# A nanobody against a cyclophilin-like protein from Fusobacterium

Our starting design is a 122-residue nanobody that the model cannot place on its target with any certainty. The target is a cyclophilin-like fold protein from Fusobacterium, possibly a single domain of it.

Target: MKKFSIYFYTFFIILFFKNYESYSNLNDDNLKKEVIKTINMQIGNKNFTIKLFDNNAAQNLITQLPLTLDMKELNGNEKYSYLPKKLPADSQNISEIKAGDLMLFGSDCLVLFYKNFHTSYSYTKIGYIENIDELTAALGNRNIKVKLNILY

Starting nanobody: QVQLQESGGGLVQAGGSLRLSCAASGNISSINNMGWYRQAPGKERELVAGIDRGGGTNYADSVKGRFTISRDNAKNTVYLQMNSLKPEDTAVYYCAVNDSEEGKYPGIFNYWGQGTQVTVSS

Every structure and outcome here is computed, so treat them as plausible predictions that no experiment has checked. Numbering runs sequentially along each chain, rather than by an antibody scheme.

## 1. Y105F

We begin in the binder's CDR3, removing the hydroxyl from Tyr105, which has no assignable contacts yet. The variant ranks worse. Its placement remains uncertain, so we cannot say why.

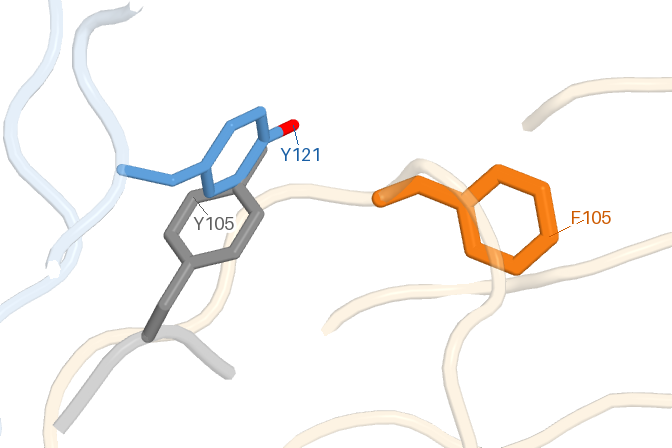
Y105F near target Tyr121, with the old binder overlaid on the new pose; the old side chain is gray, the new one orange and the target's residues blue. The close-ups each come from a single predicted structure, whose polar contacts are dashed; the text goes by what most predictions agree on, which may be fewer bonds.

## 2. P106R

Next door, binder Pro106, also without known partners, becomes a flexible, charged arginine. This ranks worse than the start, and no dependable interface emerges to explain it.

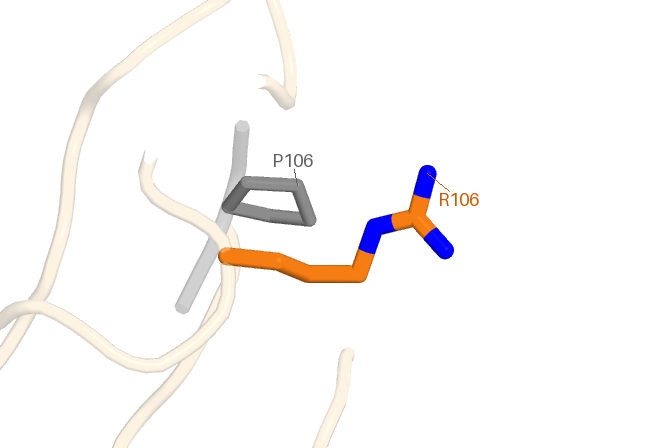
P106R, with the old binder overlaid on the new pose and no target residue near enough to draw.

## 3. Y105L

Now binder Tyr105, still unplaced, trades its ring for leucine. The result is a worse rank, again without a trustworthy pose. We keep the starting sequence.

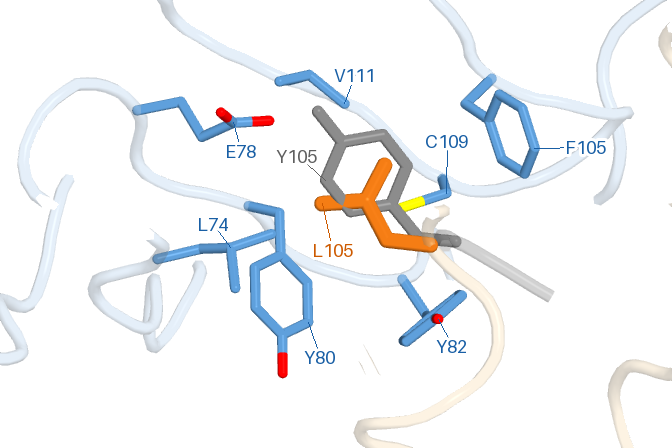
Y105L with target Leu74, Glu78, Tyr80, Tyr82, Phe105, Cys109 and Val111.

## 4. T57W

In CDR2, binder Thr57, with no established contacts, becomes tryptophan. The variant ranks far better and becomes the current lead.

We now have a credible pose. Trp57 lies against target His118, and their backbones hydrogen-bond. The broad ring probably gives this target loop a surface to settle against.

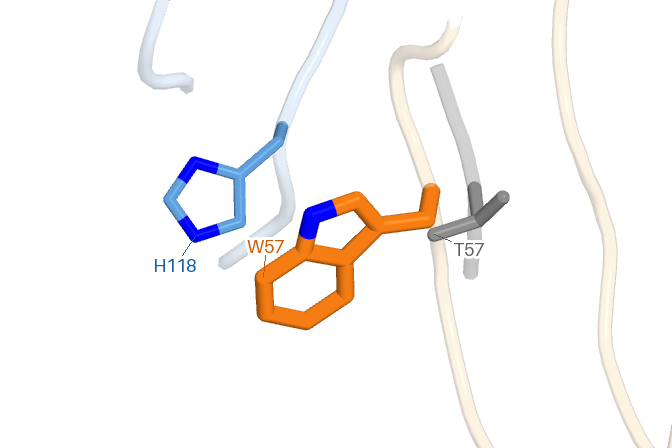
T57W beside target His118.

## 5. N33S

Binder Asn33, in CDR1, rests against target Tyr121 and hydrogen-bonds to it through both backbone and side chain. With serine here, the rank is essentially unchanged, and Asn33 stays.

Serine keeps the bonds but loses the packing. Binder Asn32 gains a backbone bond to Tyr121, while binder Phe109 leaves target Asn75. These changes may simply cancel.

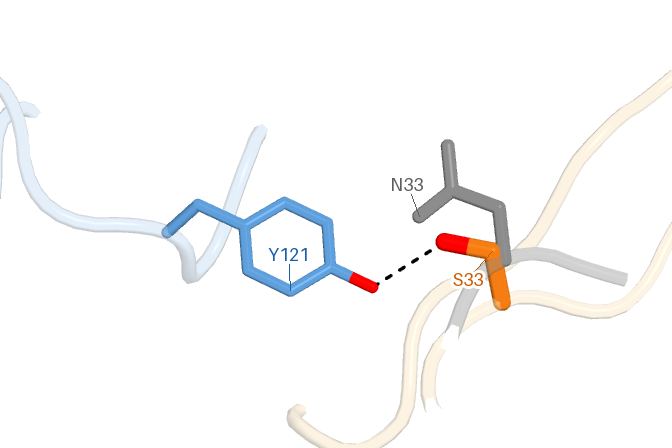
N33S beside target Tyr121.

## 6. W57I

Isoleucine replaces binder Trp57, the residue lying against target His118. This variant ranks far worse, and the pose becomes unreliable. Being hydrophobic is apparently insufficient; the size or flatness of the ring seems to matter.

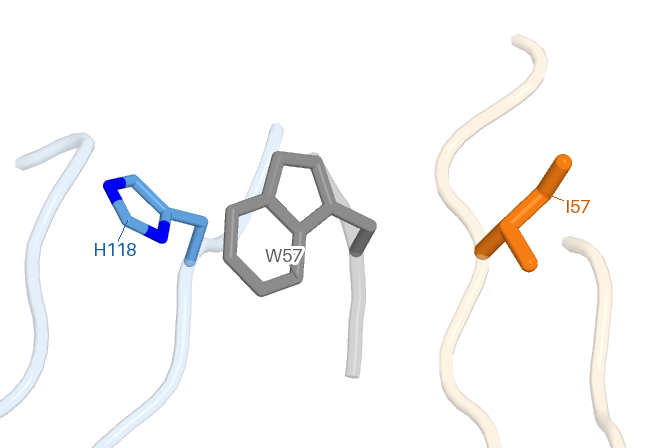
W57I beside target His118.

## 7. Y105R

In the current lead, binder Tyr105 nestles among target Leu74, Glu78, Phe105, Cys109, Val111 and Tyr123. It hydrogen-bonds to Glu78 and Tyr123, and through its backbone to Tyr82. We substitute arginine, which ranks far better and is carried forward.

Arg105 forms a salt bridge with Glu78, keeps the bonds to Tyr82 and Tyr123, and now packs against Tyr80 and Tyr82 as well. Arginine plausibly suits this site because its long stem fits among nonpolar groups while its tip meets the acid. The pose also shifts, with binder Asp52 and Gly56 taking over from Asn33 in bonding to target Tyr121, so the gain may not all be local.

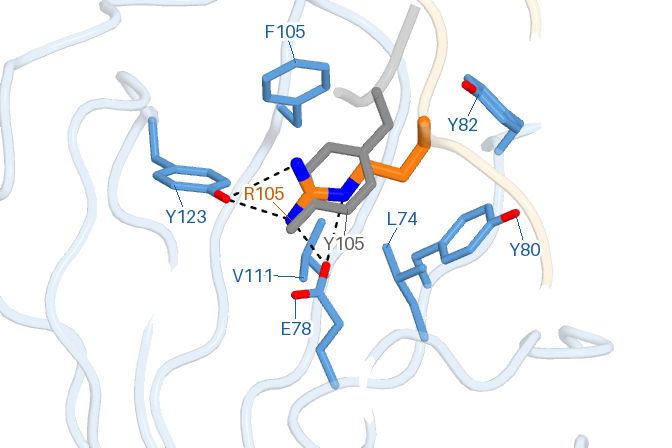
Y105R among target Leu74, Glu78, Tyr80, Tyr82, Phe105, Val111 and Tyr123.

## 8. I108H and F109S

Binder Ile108 and Phe109 only graze target Glu73 and Asn75, respectively. Together they become polar residues, histidine and serine. The pair ranks far worse.

His108 reaches target Tyr80 and Tyr82, hydrogen-bonding to the latter, while Ser109 finds no lasting partner. The pose moves, and binder framework residues Tyr37 and Leu47 lose target Asn75. Perhaps the original hydrophobic residues support the shape of CDR3, but we cannot separate the two mutations.

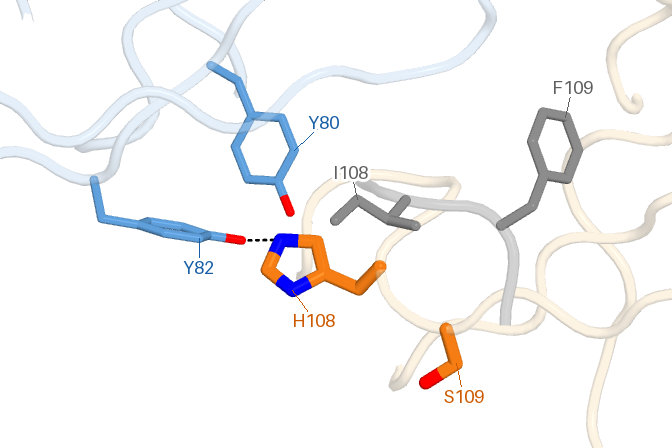
I108H and F109S with target Tyr80 and Tyr82, the old binder overlaid on the new pose.

## 9. W57H and Y59T

Binder Trp57 now spans target His118, Thr119 and Ser120, with backbone bonding to Ser120, while binder Tyr59 pairs its backbone with that of His118. Shrinking them to histidine and threonine gives a far worse rank.

The backbone bonds survive, but His57 covers only Ser120, despite adding a hydrogen bond there. Binder Arg105 also loses its bonds to target Tyr82 and Tyr123. Reduced coverage of the loop is a likely cost, though Thr59 may contribute.

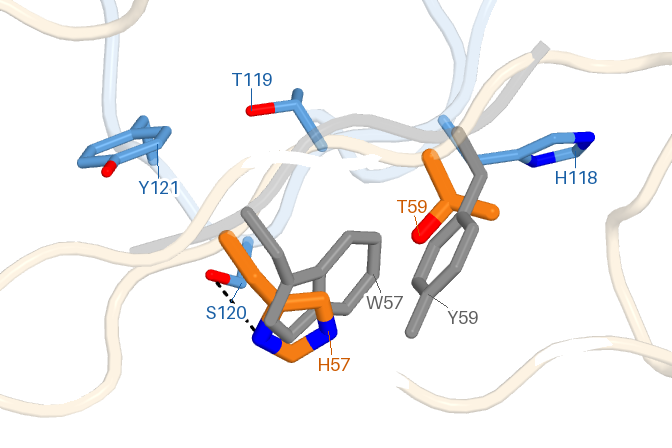
W57H and Y59T along target His118, Thr119, Ser120 and Tyr121.

## 10. P106G

Binder Pro106 touches target Leu74, and its backbone hydrogen-bonds to target Tyr80. Here it becomes glycine. The variant ranks far worse and can no longer be placed reliably. Proline restricts the backbone, so it may hold CDR3 in a shape that neither glycine nor arginine maintains.

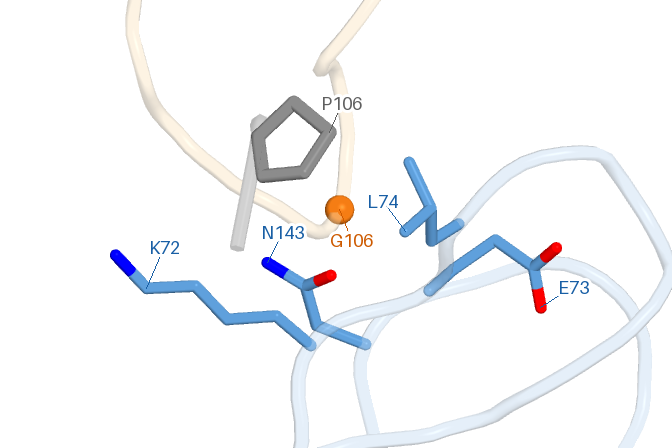
P106G overlaid on the earlier design's pose, near target Lys72, Glu73, Leu74 and Asn143.

## 11. D52M and R105I

Binder Asp52 touches and hydrogen-bonds to target Tyr121, and binder Arg105 bridges to target Glu78 amid the aromatic rings. Both become hydrophobic, as methionine and isoleucine. The combination ranks far worse.

Met52 and Ile105 retain some packing, but their predecessors' hydrogen bonds and salt bridge are gone. A new salt bridge from binder Glu102 to target Lys72 evidently does not compensate. The lost polar pairings probably matter, although neither mutation is tested alone.

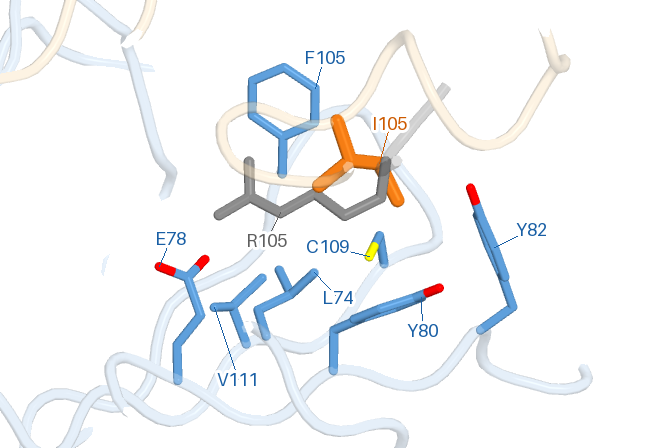
R105I among target Leu74, Glu78, Tyr80, Tyr82, Phe105, Cys109 and Val111.

## 12. G103S

Binder Gly103, in CDR3, just brushes target Phe105. Serine in its place ranks better, giving us a new lead.

Ser103 itself makes no persistent contact. Instead, binder Pro106 gains packing against target Phe105 and Tyr121. Binder Arg105 picks up target Val111, while giving up packing with Phe105 and Tyr123 and its bond to Tyr82. The benefit may be indirect, through the shape of the loop.

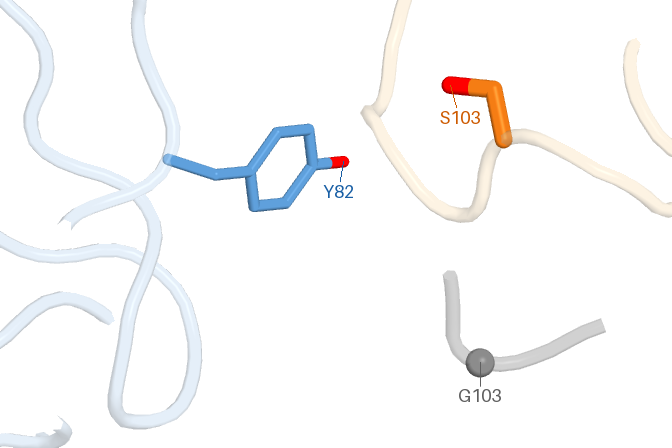
G103S near target Tyr82, with the old binder overlaid on the new pose.

## 13. S103D

Binder Ser103, which has no regular partner, becomes aspartate. This ranks worse, so serine stays. Asp103 does hydrogen-bond to target Tyr80 and Tyr82, so the contacts do not explain the drop; taking a charge out of water may cost more than those bonds return.

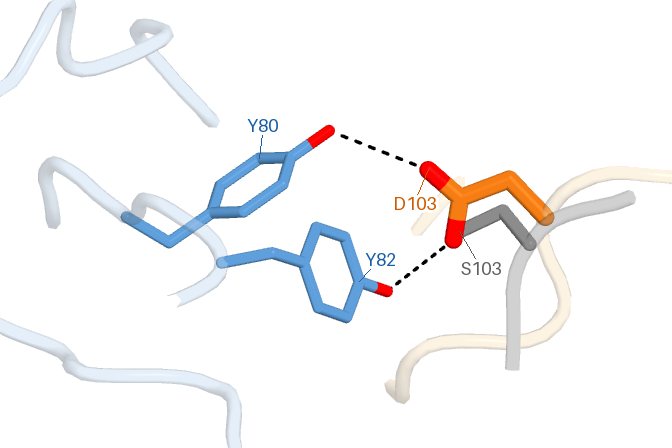
S103D beside target Tyr80 and Tyr82.

## 14. W57T

With binder Trp57 still covering target His118 through Ser120, we restore the original threonine. The rank is far worse, and the pose dissolves into uncertainty. Even with its altered CDR3, the design appears to depend on that ring.

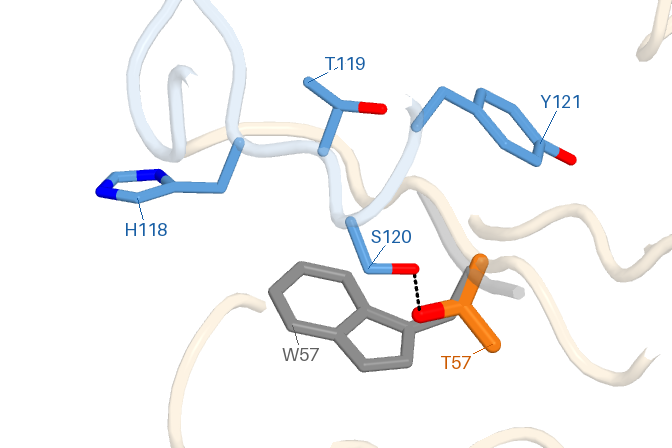
W57T along target His118, Thr119, Ser120 and Tyr121.

## 15. N58Q and S103D

Binder Asn58 touches target Phe117 and Tyr121 and hydrogen-bonds to Thr119, while binder Ser103 has no stable contact. They become glutamine and aspartate. Together they rank better, and both are kept.

Gln58 lies against Phe117 and Thr119 without the hydrogen bond. Asp103 bonds to target Tyr82, and binder Arg105 regains target Phe105 at the expense of Val111. Since S103D alone ranks worse, the improvement points to Gln58, whose extra length may fit the loop better. Whether it helps without Asp103 is untested.

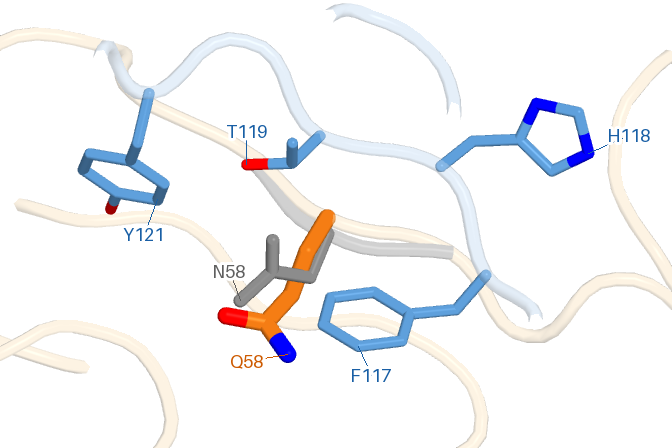
N58Q with target Phe117, His118, Thr119 and Tyr121.

## What this target wants

The best design overall carries T57W, N58Q, G103D and Y105R. It ranks far better than the start, with a confidently predicted interface.

Final nanobody: QVQLQESGGGLVQAGGSLRLSCAASGNISSINNMGWYRQAPGKERELVAGIDRGGGWQYADSVKGRFTISRDNAKNTVYLQMNSLKPEDTAVYYCAVNDSEEDKRPGIFNYWGQGTQVTVSS

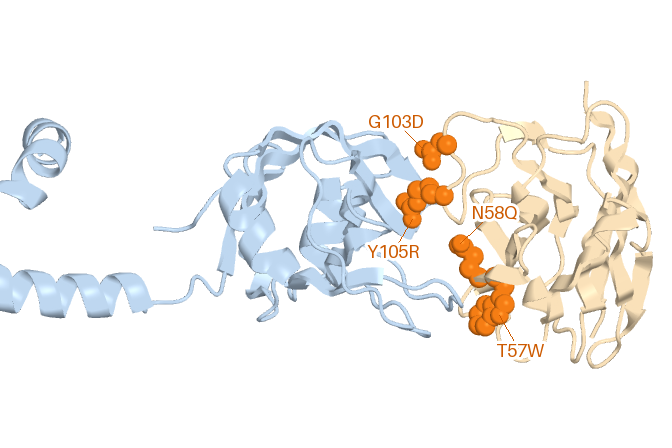
The final complex, with the target pale blue, the binder pale orange and side chains that differ from the start as orange spheres.

Along the target loop from Phe117 to Tyr121, the predictions favor a broad aromatic side chain, tryptophan, at binder position 57, with backbone pairing from positions 57 and 59. Glutamine fits at 58, at least alongside Asp103, and Asp52 offers a polar partner for target Tyr121.

At the target's strands, they favor a long, positive side chain at binder position 105, pairing with Glu78 while lying against Tyr80, Phe105 and Cys109, followed by a rigid proline at 106. The binder's framework contributes too, with Tyr37 and Leu47 meeting target Asn75.

The predictions argue against smaller residues at 57, purely hydrophobic ones at 105, replacing Pro106, and making 108 and 109 polar together. Nor do they reward every added hydrogen bond, so judge each by what happens to the rest of the interface.